The target was the putative HTH-type transcriptional regulator YybR from Pseudomonadota.

Target sequence: MARRDAAEKLIADWGRGNVLAAECPSRAVLGHLTSRWGTLVMVALATGPHRFAQLRRRIGGVSERMLSQVLKDLEADGFVLREARAVVPPHVDYSLTPLGEEAAVHVIALVGWIEENLPRIPHARADAAGTAV

Starting binder sequence: MEELLELRKKLEEYWEDKSKENAARIVKDLVDILEKYGDELDEELRDILRRAKRFAKDIKKMDEEFLEIAFQDLYDDVEDIIEERRRRRRQ

Here is the predicted structure of the unmutated complex.
């Protein structure tokens, strides 16, 4: 298939950063962006700044520990900015950096494709029960 | 509302002294405050109680960075509940 050949060519062009190699540094970043919570944090922050509690409430099912770790990883990657105002108690906002906004375009495109194609994915077809309707 | 203002006041004490000893005292006080209201707690306050009990049990094992995040998270929730209830009363 032409798309398969294009993917193999693209990986070859990335030679020094082969994502299929176990030691590739790109894999850590990929893992942060495509993890269950990393993806959802990027999507939420693409709509604007959030406090930690707002993210936790908006992203169903995430624990404080998991959200804290994801935000720490995304901040270390340079995708998320944590801003604490010097008041007591501090007012802390999380937002996307310009680099994070660039990455979020791709993350949102993946999520959007999944949502658009959910009826074609076997799990969604099973839930539809009698697609002959 | 009275319980929410009391909770907020207790949580604010964390930023006066971020030691684990003070944090442990504060979460114990949060639990004590909330348990006085027992069956009258709505789900939002019951959630705060569950989280405060979990923190009280685990506080020795929490690193200081996560501890501050946990307190900020509790504070933000309490503040948001206060604001929502004040908004409803004005309208």
């Amino acid at each position: 298939m032409a798309r398969r050949d294009a993917a193999e060519k693209l990986i070859a062009d990335w030679g020094r950063g082969n994502v299929l190699a176990a030691e590739c540094p790109s894999r850590a970043v990929l893992g942060h962006l495509t993890s269950r919570w990393g993806t959802l944090v990027m999507v939420a922050l693409a709509t604007g700044p959030h406090r930690f509690a707002q993210l936790r409430r908006r992203i169903g099912g995430v624990s404080e520990r998991m959200l804290s770790q994801v935000l720490k990883d995304l901040e270390a990657d340079g995708f998320v900015l944590r801003e604490a105002r010097a008041v007591v108690p501090p007012h802390v906002d999380y937002s996307l950096t310009p680099l994070g906004e660039e990455a979020a375009v791709h993350v949102i495109a993946l999520v959007g494709w999944i949502e658009e194609n959910l009826p074609r994915i076997p799990h969604a077809r099973a839930d539809a029960a009698g697609t002959a309707v | 509302m009275e319980e929410l203002l009391e909770l907020r006041k207790k949580l604010e004490e964390y930023w006066e002294d971020k030691s684990k000893e003070n944090a442990a005292r504060i979460v114990k006080d949060l639990v004590d405050i909330l348990e006085k209201y027992g069956d009258e707690l709505d789900e939002e306050l019951r959630d705060i109680l569950r989280r405060a009990k979990r923190f009280a049990k685990d506080i020795k094992k929490m690193d200081e960075e996560f501890l501050e995040i946990a307190f900020q998270d509790l504070y933000d929730d309490v503040e948001d509940i206060i604001e929502e209830r004040r908004r409803r009363r004005r309208q």

All structures and binding effects described here were computed, and none was measured.

## Mutant 1

The starting binder was the first template, meaning the best design so far. With R54→H, D76→E and D77→Y, predicted binding dropped sharply. H54, in binder helix 3, lost the arginine's salt bridge to target E64. In helix 4, E76 exchanged a salt bridge to target R51 for hydrogen bonds to the backbone of target F52 and A53. Y77 only grazed the target, where aspartate had paired with target R56 and R57. Losing charge pairing at all three positions may have outweighed the new bonds.

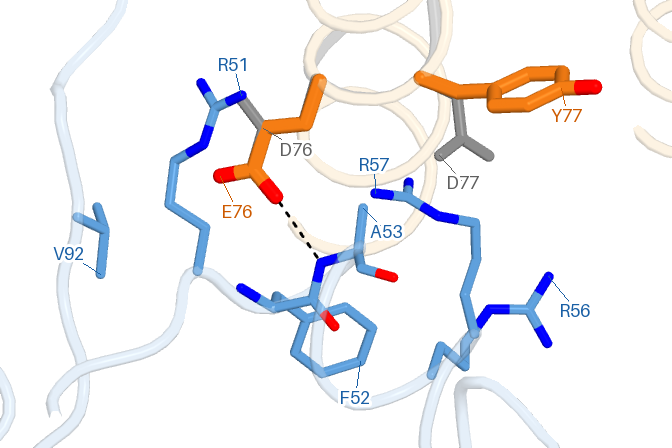
Binder D76→E and D77→Y near target R51, F52, A53, R56 and R57, with old side chains gray, new ones orange and target residues blue. These views use one predicted model apiece and draw its polar contacts as dashes; some don't hold up in repeat predictions, and the text doesn't count them.

## Mutant 2

Where I48→A, R51→L and K61→S were made, modelled affinity slipped. In binder helix 3, L51 rested against target E64, removing both a salt bridge to that residue and a like-charge approach to target R56. Binder F55 also settled against that glutamate. A48 remained clear of the target, and S61 only brushed target R65. Surrounding a carboxylate with nonpolar groups may have been unfavorable.

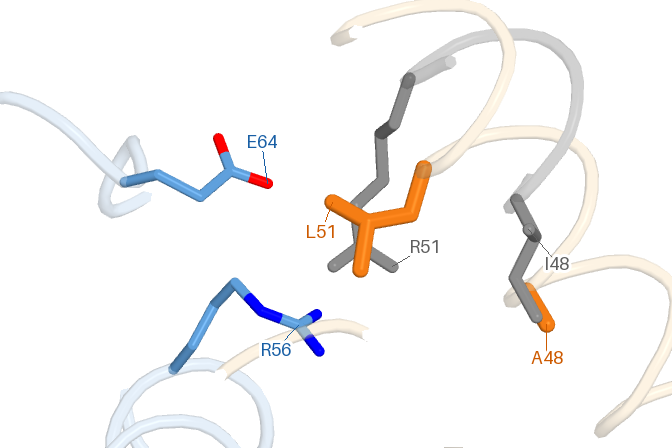
Binder R51→L and I48→A, shown with target R56 and E64.

## Mutant 3

Binding was predicted to be much worse for F66→Y, Q72→E and Y75→F, all in helix 4. Y66 retained contact with target E64 and R65 but not S68, and F75 lay against target P89 as tyrosine had. E72 gained a salt bridge to target R82 and contact with V92, but lost the hydrogen bond to the backbone of target P90. Glutamate lacks glutamine's amide donor, which may have mattered more than the added charge pair.

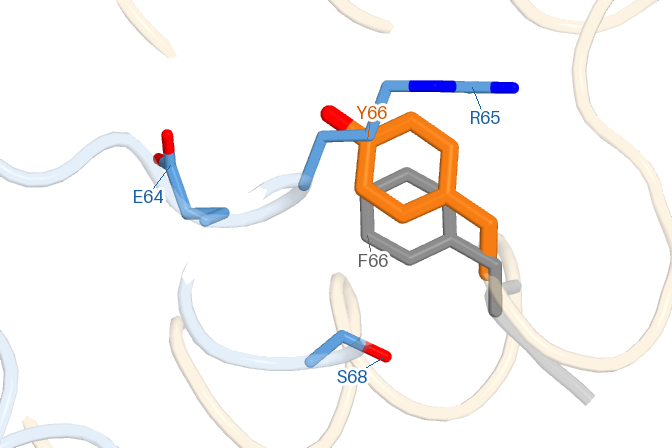
Binder F66→Y beside target E64, R65 and S68.

## Mutant 4

The mutant carrying D63→Y, Q72→T and D76→E was expected to bind far less well than the template. It could not be placed reliably on the target, so its contacts were unknown. In the template, loop residue D63 had only skimmed target R65, whereas Q72 and D76 had bonded to target P90 and R51. Changing side-chain length at those two positions could have disrupted both bonds.

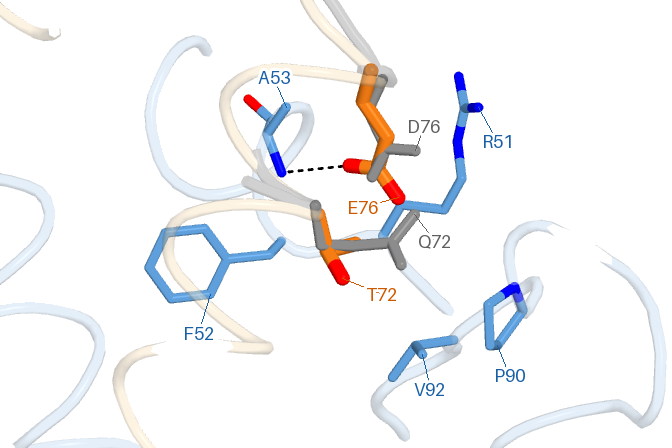
Binder D76→E and Q72→T with target R51, F52, A53, P90 and V92.

## Mutant 5

On introducing R54→Y, E65→L and D77→K, computed binding fell steeply, and no dependable binding geometry emerged. The original residues had all formed salt bridges: R54 with target E64, E65 with target K72, and D77 with target R56 and R57. The replacements could preserve none of these, and a lysine facing two arginines would probably be repelled.

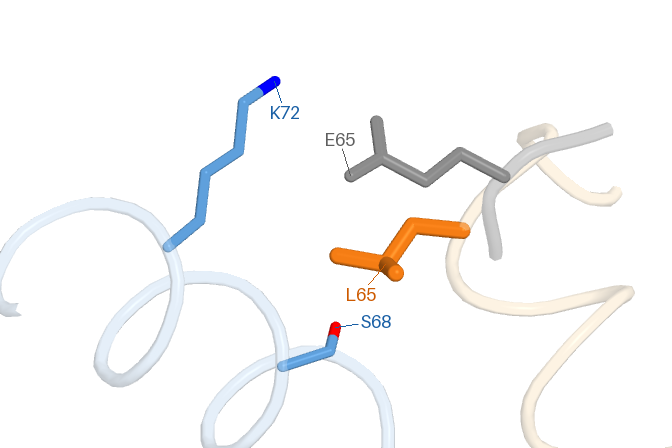
Binder E65→L near target S68 and K72.

## Mutant 6

With R51→L, K60→G and R88→A, predicted affinity declined. Binder positions 60 and 88 had no lasting target contact before or after. As in mutant 2, L51 gave up the salt bridge to target E64, and both it and binder F55 leaned on that residue. The repetition suggested that this nonpolar pair suited the glutamate poorly, although glycine could also have weakened helix 3.

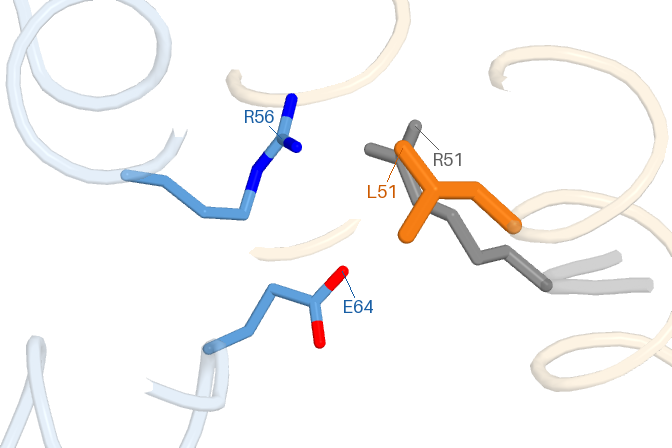
Binder R51→L alongside target R56 and E64.

## Mutant 7

The prediction for D63→S, Q72→E and Y75→F was much weaker binding. S63 lost the loop's faint contact with target R65, F75 stayed against target P89, and binder R54 no longer paired with target E64. E72 again traded the hydrogen bond to target P90 for contacts with R82 and V92. Mutant 3 shared Q72→E and Y75→F, which implicated this pair without distinguishing between them.

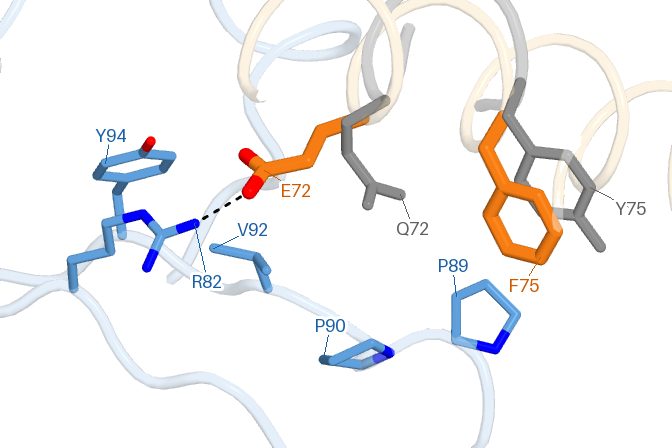
Binder Q72→E and Y75→F with target R82, P89, P90, V92 and Y94.

## Mutant 8

Relative to the template, R54→Q, E65→Y and Q72→F were likely to bind far more weakly. The modelled placement was too uncertain to interpret. The mutations removed the charges that had paired with target E64 and K72, together with the amide bonded to target P90, a role phenylalanine cannot fill. These losses plausibly left the binder poorly anchored.

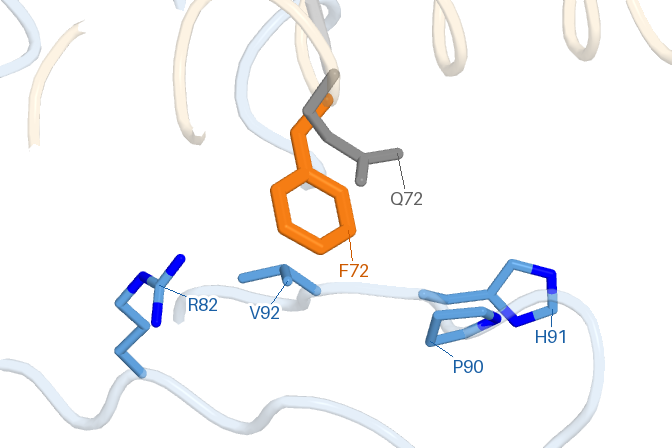
Binder Q72→F near target R82, P90, H91 and V92.

## Mutant 9

With R51→L, F55→N and A70→V, modelled binding rose, and this mutant became the template. In helix 3, N55 formed a hydrogen bond to target E64, which phenylalanine had only grazed. L51 lightly touched target R56 and E64, and V70 in helix 4 just reached the same glutamate. Binder E65 and D73 drew closer to target K72 and E64, respectively, while binder R54 lost its salt bridge.

R51→L had also appeared in mutants 2 and 6, both of which kept F55. Asparagine may have supplied the polar partner that target E64 needed once binder R51 was gone, though its contribution was not separated from that of V70.

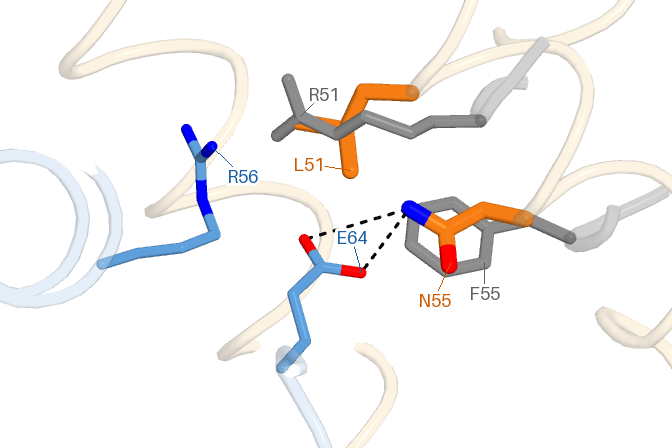
Binder R51→L and F55→N beside target R56 and E64.

## Mutant 10

Where F66→L, Q72→K and Y75→F were made in the new template, computed affinity fell greatly, and the complex could not be modelled with confidence. F66 had lain against target E64 and R65, Q72 had bonded to target P90, and Y75 had rested on target P89. Lysine can donate hydrogen bonds, but its length and charge may have suited this arginine-rich surface poorly.

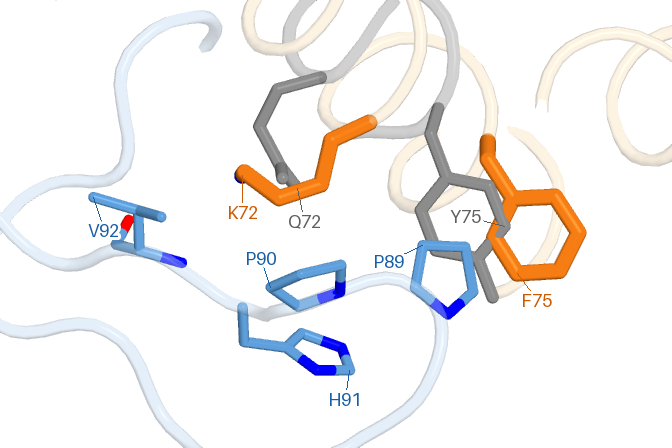
Binder Q72→K and Y75→F with target P89, P90, H91 and V92.

## Mutant 11

Predicted binding worsened markedly with E65→S, F66→L and D76→S in helix 4. S65 offered target K72 a hydrogen bond in place of a salt bridge. S76 hydrogen-bonded to target R51 but lost the aspartate's bond to the backbone of target A53. L66 still met target E64 and R65, and binder R54 regained its salt bridge. The small, neutral serines probably held this basic surface less well than the carboxylates had.

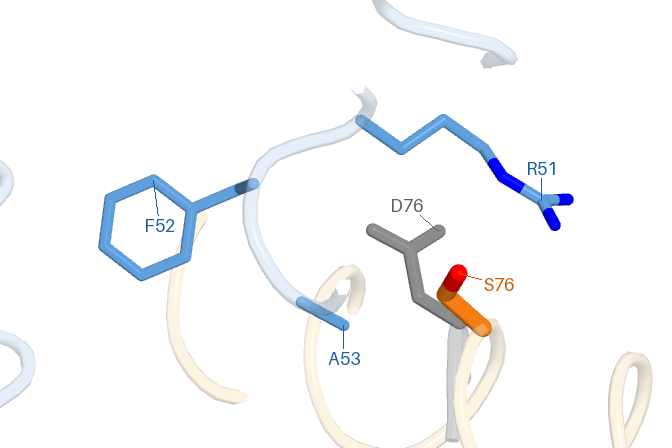
Binder D76→S near target R51, F52 and A53.

## Mutant 12

The combination E3→K, N55→H and R89→E was expected to bind less well than the template. Binder positions 3 and 89 stayed away from the interface. H55 touched target E64 without the hydrogen bond that asparagine had made, and binder E65 and D73 lost some close contact. Although binder R54 again paired with that glutamate, the result was consistent with a useful role for the N55 bond.

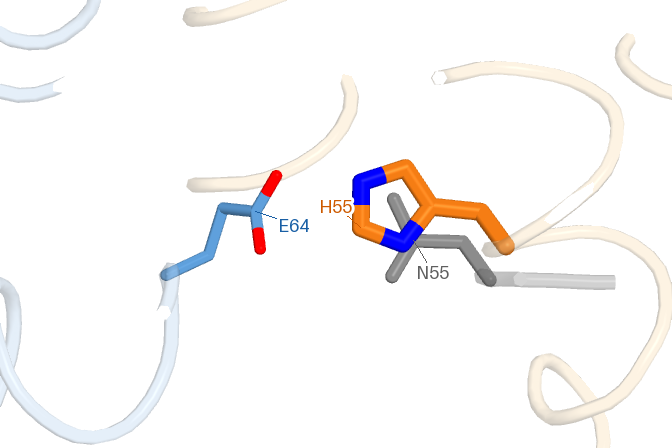
Binder N55→H beside target E64.

## Mutant 13

After E12→D, L51→A and D73→E, computed binding dropped heavily, with no trustworthy placement on the target. In the template, helix 1 residue E12 had touched target P89, while L51 had made only light contacts. D73 had nestled among target F52, A53, R56 and E64, pairing with the arginine. Both acid swaps preserved charge, so side-chain reach may have mattered.

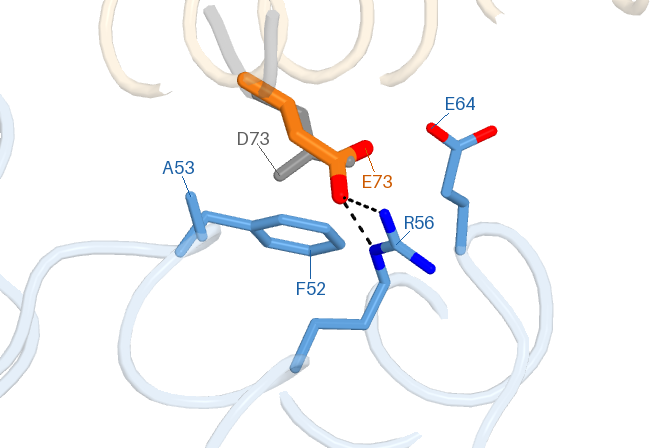
Binder D73→E among target F52, A53, R56 and E64.

## Mutant 14

With I69→V, D73→L and D80→E in helix 4, modelled affinity was much lower. V69 still touched target F52. L73 kept contact with target F52, A53 and R56 and removed a like-charge approach to E64, but forfeited the salt bridge to R56. E80 paired with target R57 instead of R51, and binder D76 loosened against target R51 and A53. Weaker complementarity to the target's arginine cluster was a plausible cause.

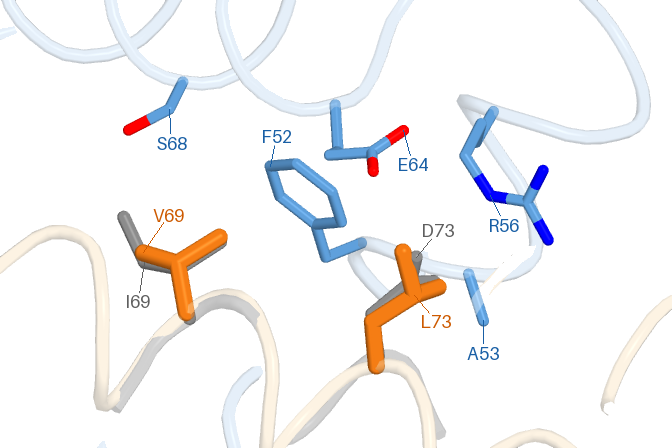
Binder D73→L and I69→V with target F52, A53, R56, E64 and S68.

## Mutant 15

For L51→N, M62→D and D77→L, the prediction was far poorer binding. N51 added a hydrogen bond to target E64, loop residue D62 turned a faint contact with target R65 into a salt bridge, and binder R54 recovered its own bridge. L77, however, merely lay against target R57, where aspartate had paired with both R56 and R57. The gains apparently did not offset leaving those arginines with a nonpolar neighbor.

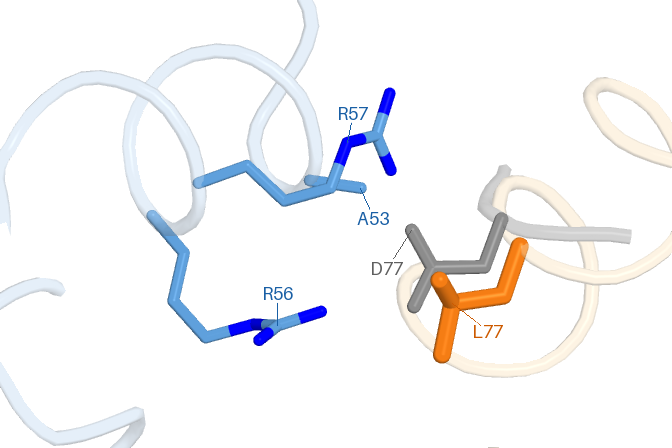
Binder D77→L near target A53, R56 and R57.

## Mutant 16

The mutant with K61→S, M62→Y and I81→V was predicted to bind better than the template and replaced it. Binder positions 61 in helix 3 and 81 in helix 4 made no persistent target contact before or after. In the loop, Y62 only brushed target R65, as methionine had. The contacts did not explain the gain.

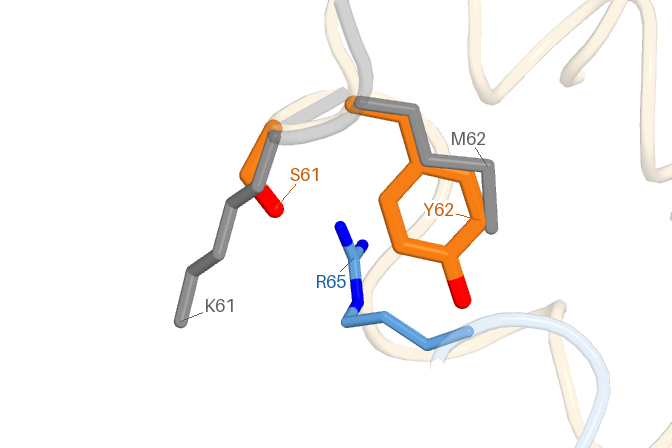
Binder M62→Y and K61→S, shown with target R65.

## Mutant 17

With K28→R, D77→T and R88→A, computed binding held about steady, and the template was retained. Binder positions 28 and 88 remained outside the interface. T77 replaced the salt bridges to target R56 and R57 with a hydrogen bond to R56, and binder D76 lost some contact with target A53. Considered with the tyrosine, lysine and leucine variants, this suggested that a small polar partner for the arginines could suffice at position 77, even without charge.

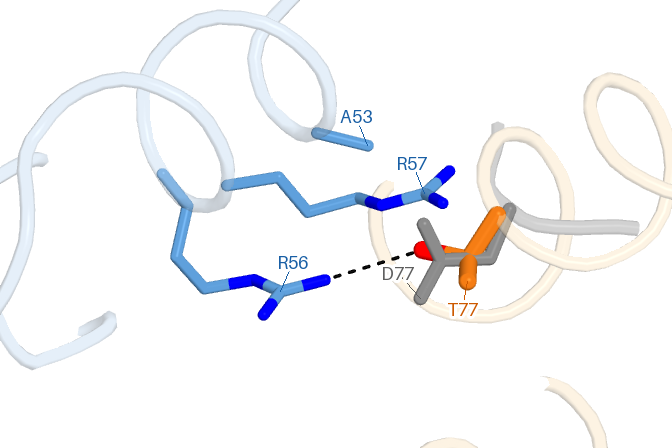
Binder D77→T near target A53, R56 and R57.

## Final design and target preferences

Mutant 16 was the best design overall, with a confidently modelled interface and better predicted binding than the start. It carried R51→L, F55→N, K61→S, M62→Y, A70→V and I81→V.

Final binder sequence: MEELLELRKKLEEYWEDKSKENAARIVKDLVDILEKYGDELDEELRDILRLAKRNAKDIKSYDEEFLEIVFQDLYDDVEDVIEERRRRRRQ

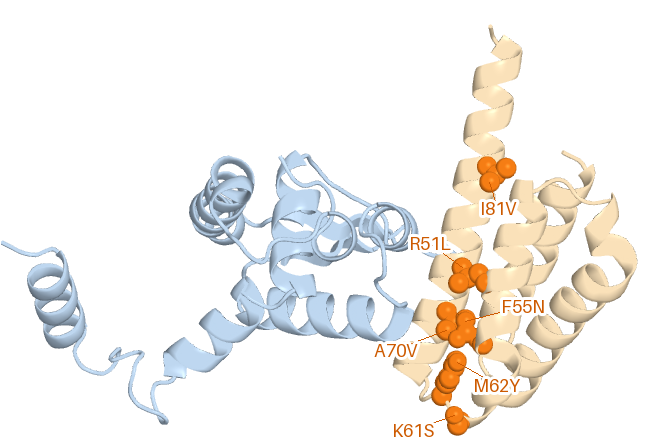
The final complex, with the target pale blue, the binder pale orange and side chains that differ from the start as orange spheres.

Because mutations were always made in threes, preferences at single positions remained inferences. The predictions favored an acidic face on binder helix 4, with D73, D76, D77 and D80 meeting the target's R51, R56 and R57 region, and E65 pairing with target K72. Threonine appeared tolerable at binder position 77.

They also favored retaining close-fitting hydrophobic side chains: binder F66 against target E64 and R65, I69 against target F52, and W15 and Y75 on the target's V88–P90 loop, although W15 was never varied. Binder E12 touched the same loop, and Q72 supplied an amide to its backbone. Beside target E64, the preferred arrangement combined binder L51 and V70 with a small hydrogen-bond donor, N55.

The predictions disfavored mutants that replaced Q72, resized or neutralized D73 or D76, put a bulky, nonpolar or positive residue at position 77, or paired L51 with F55. New salt bridges elsewhere did not make up for such changes.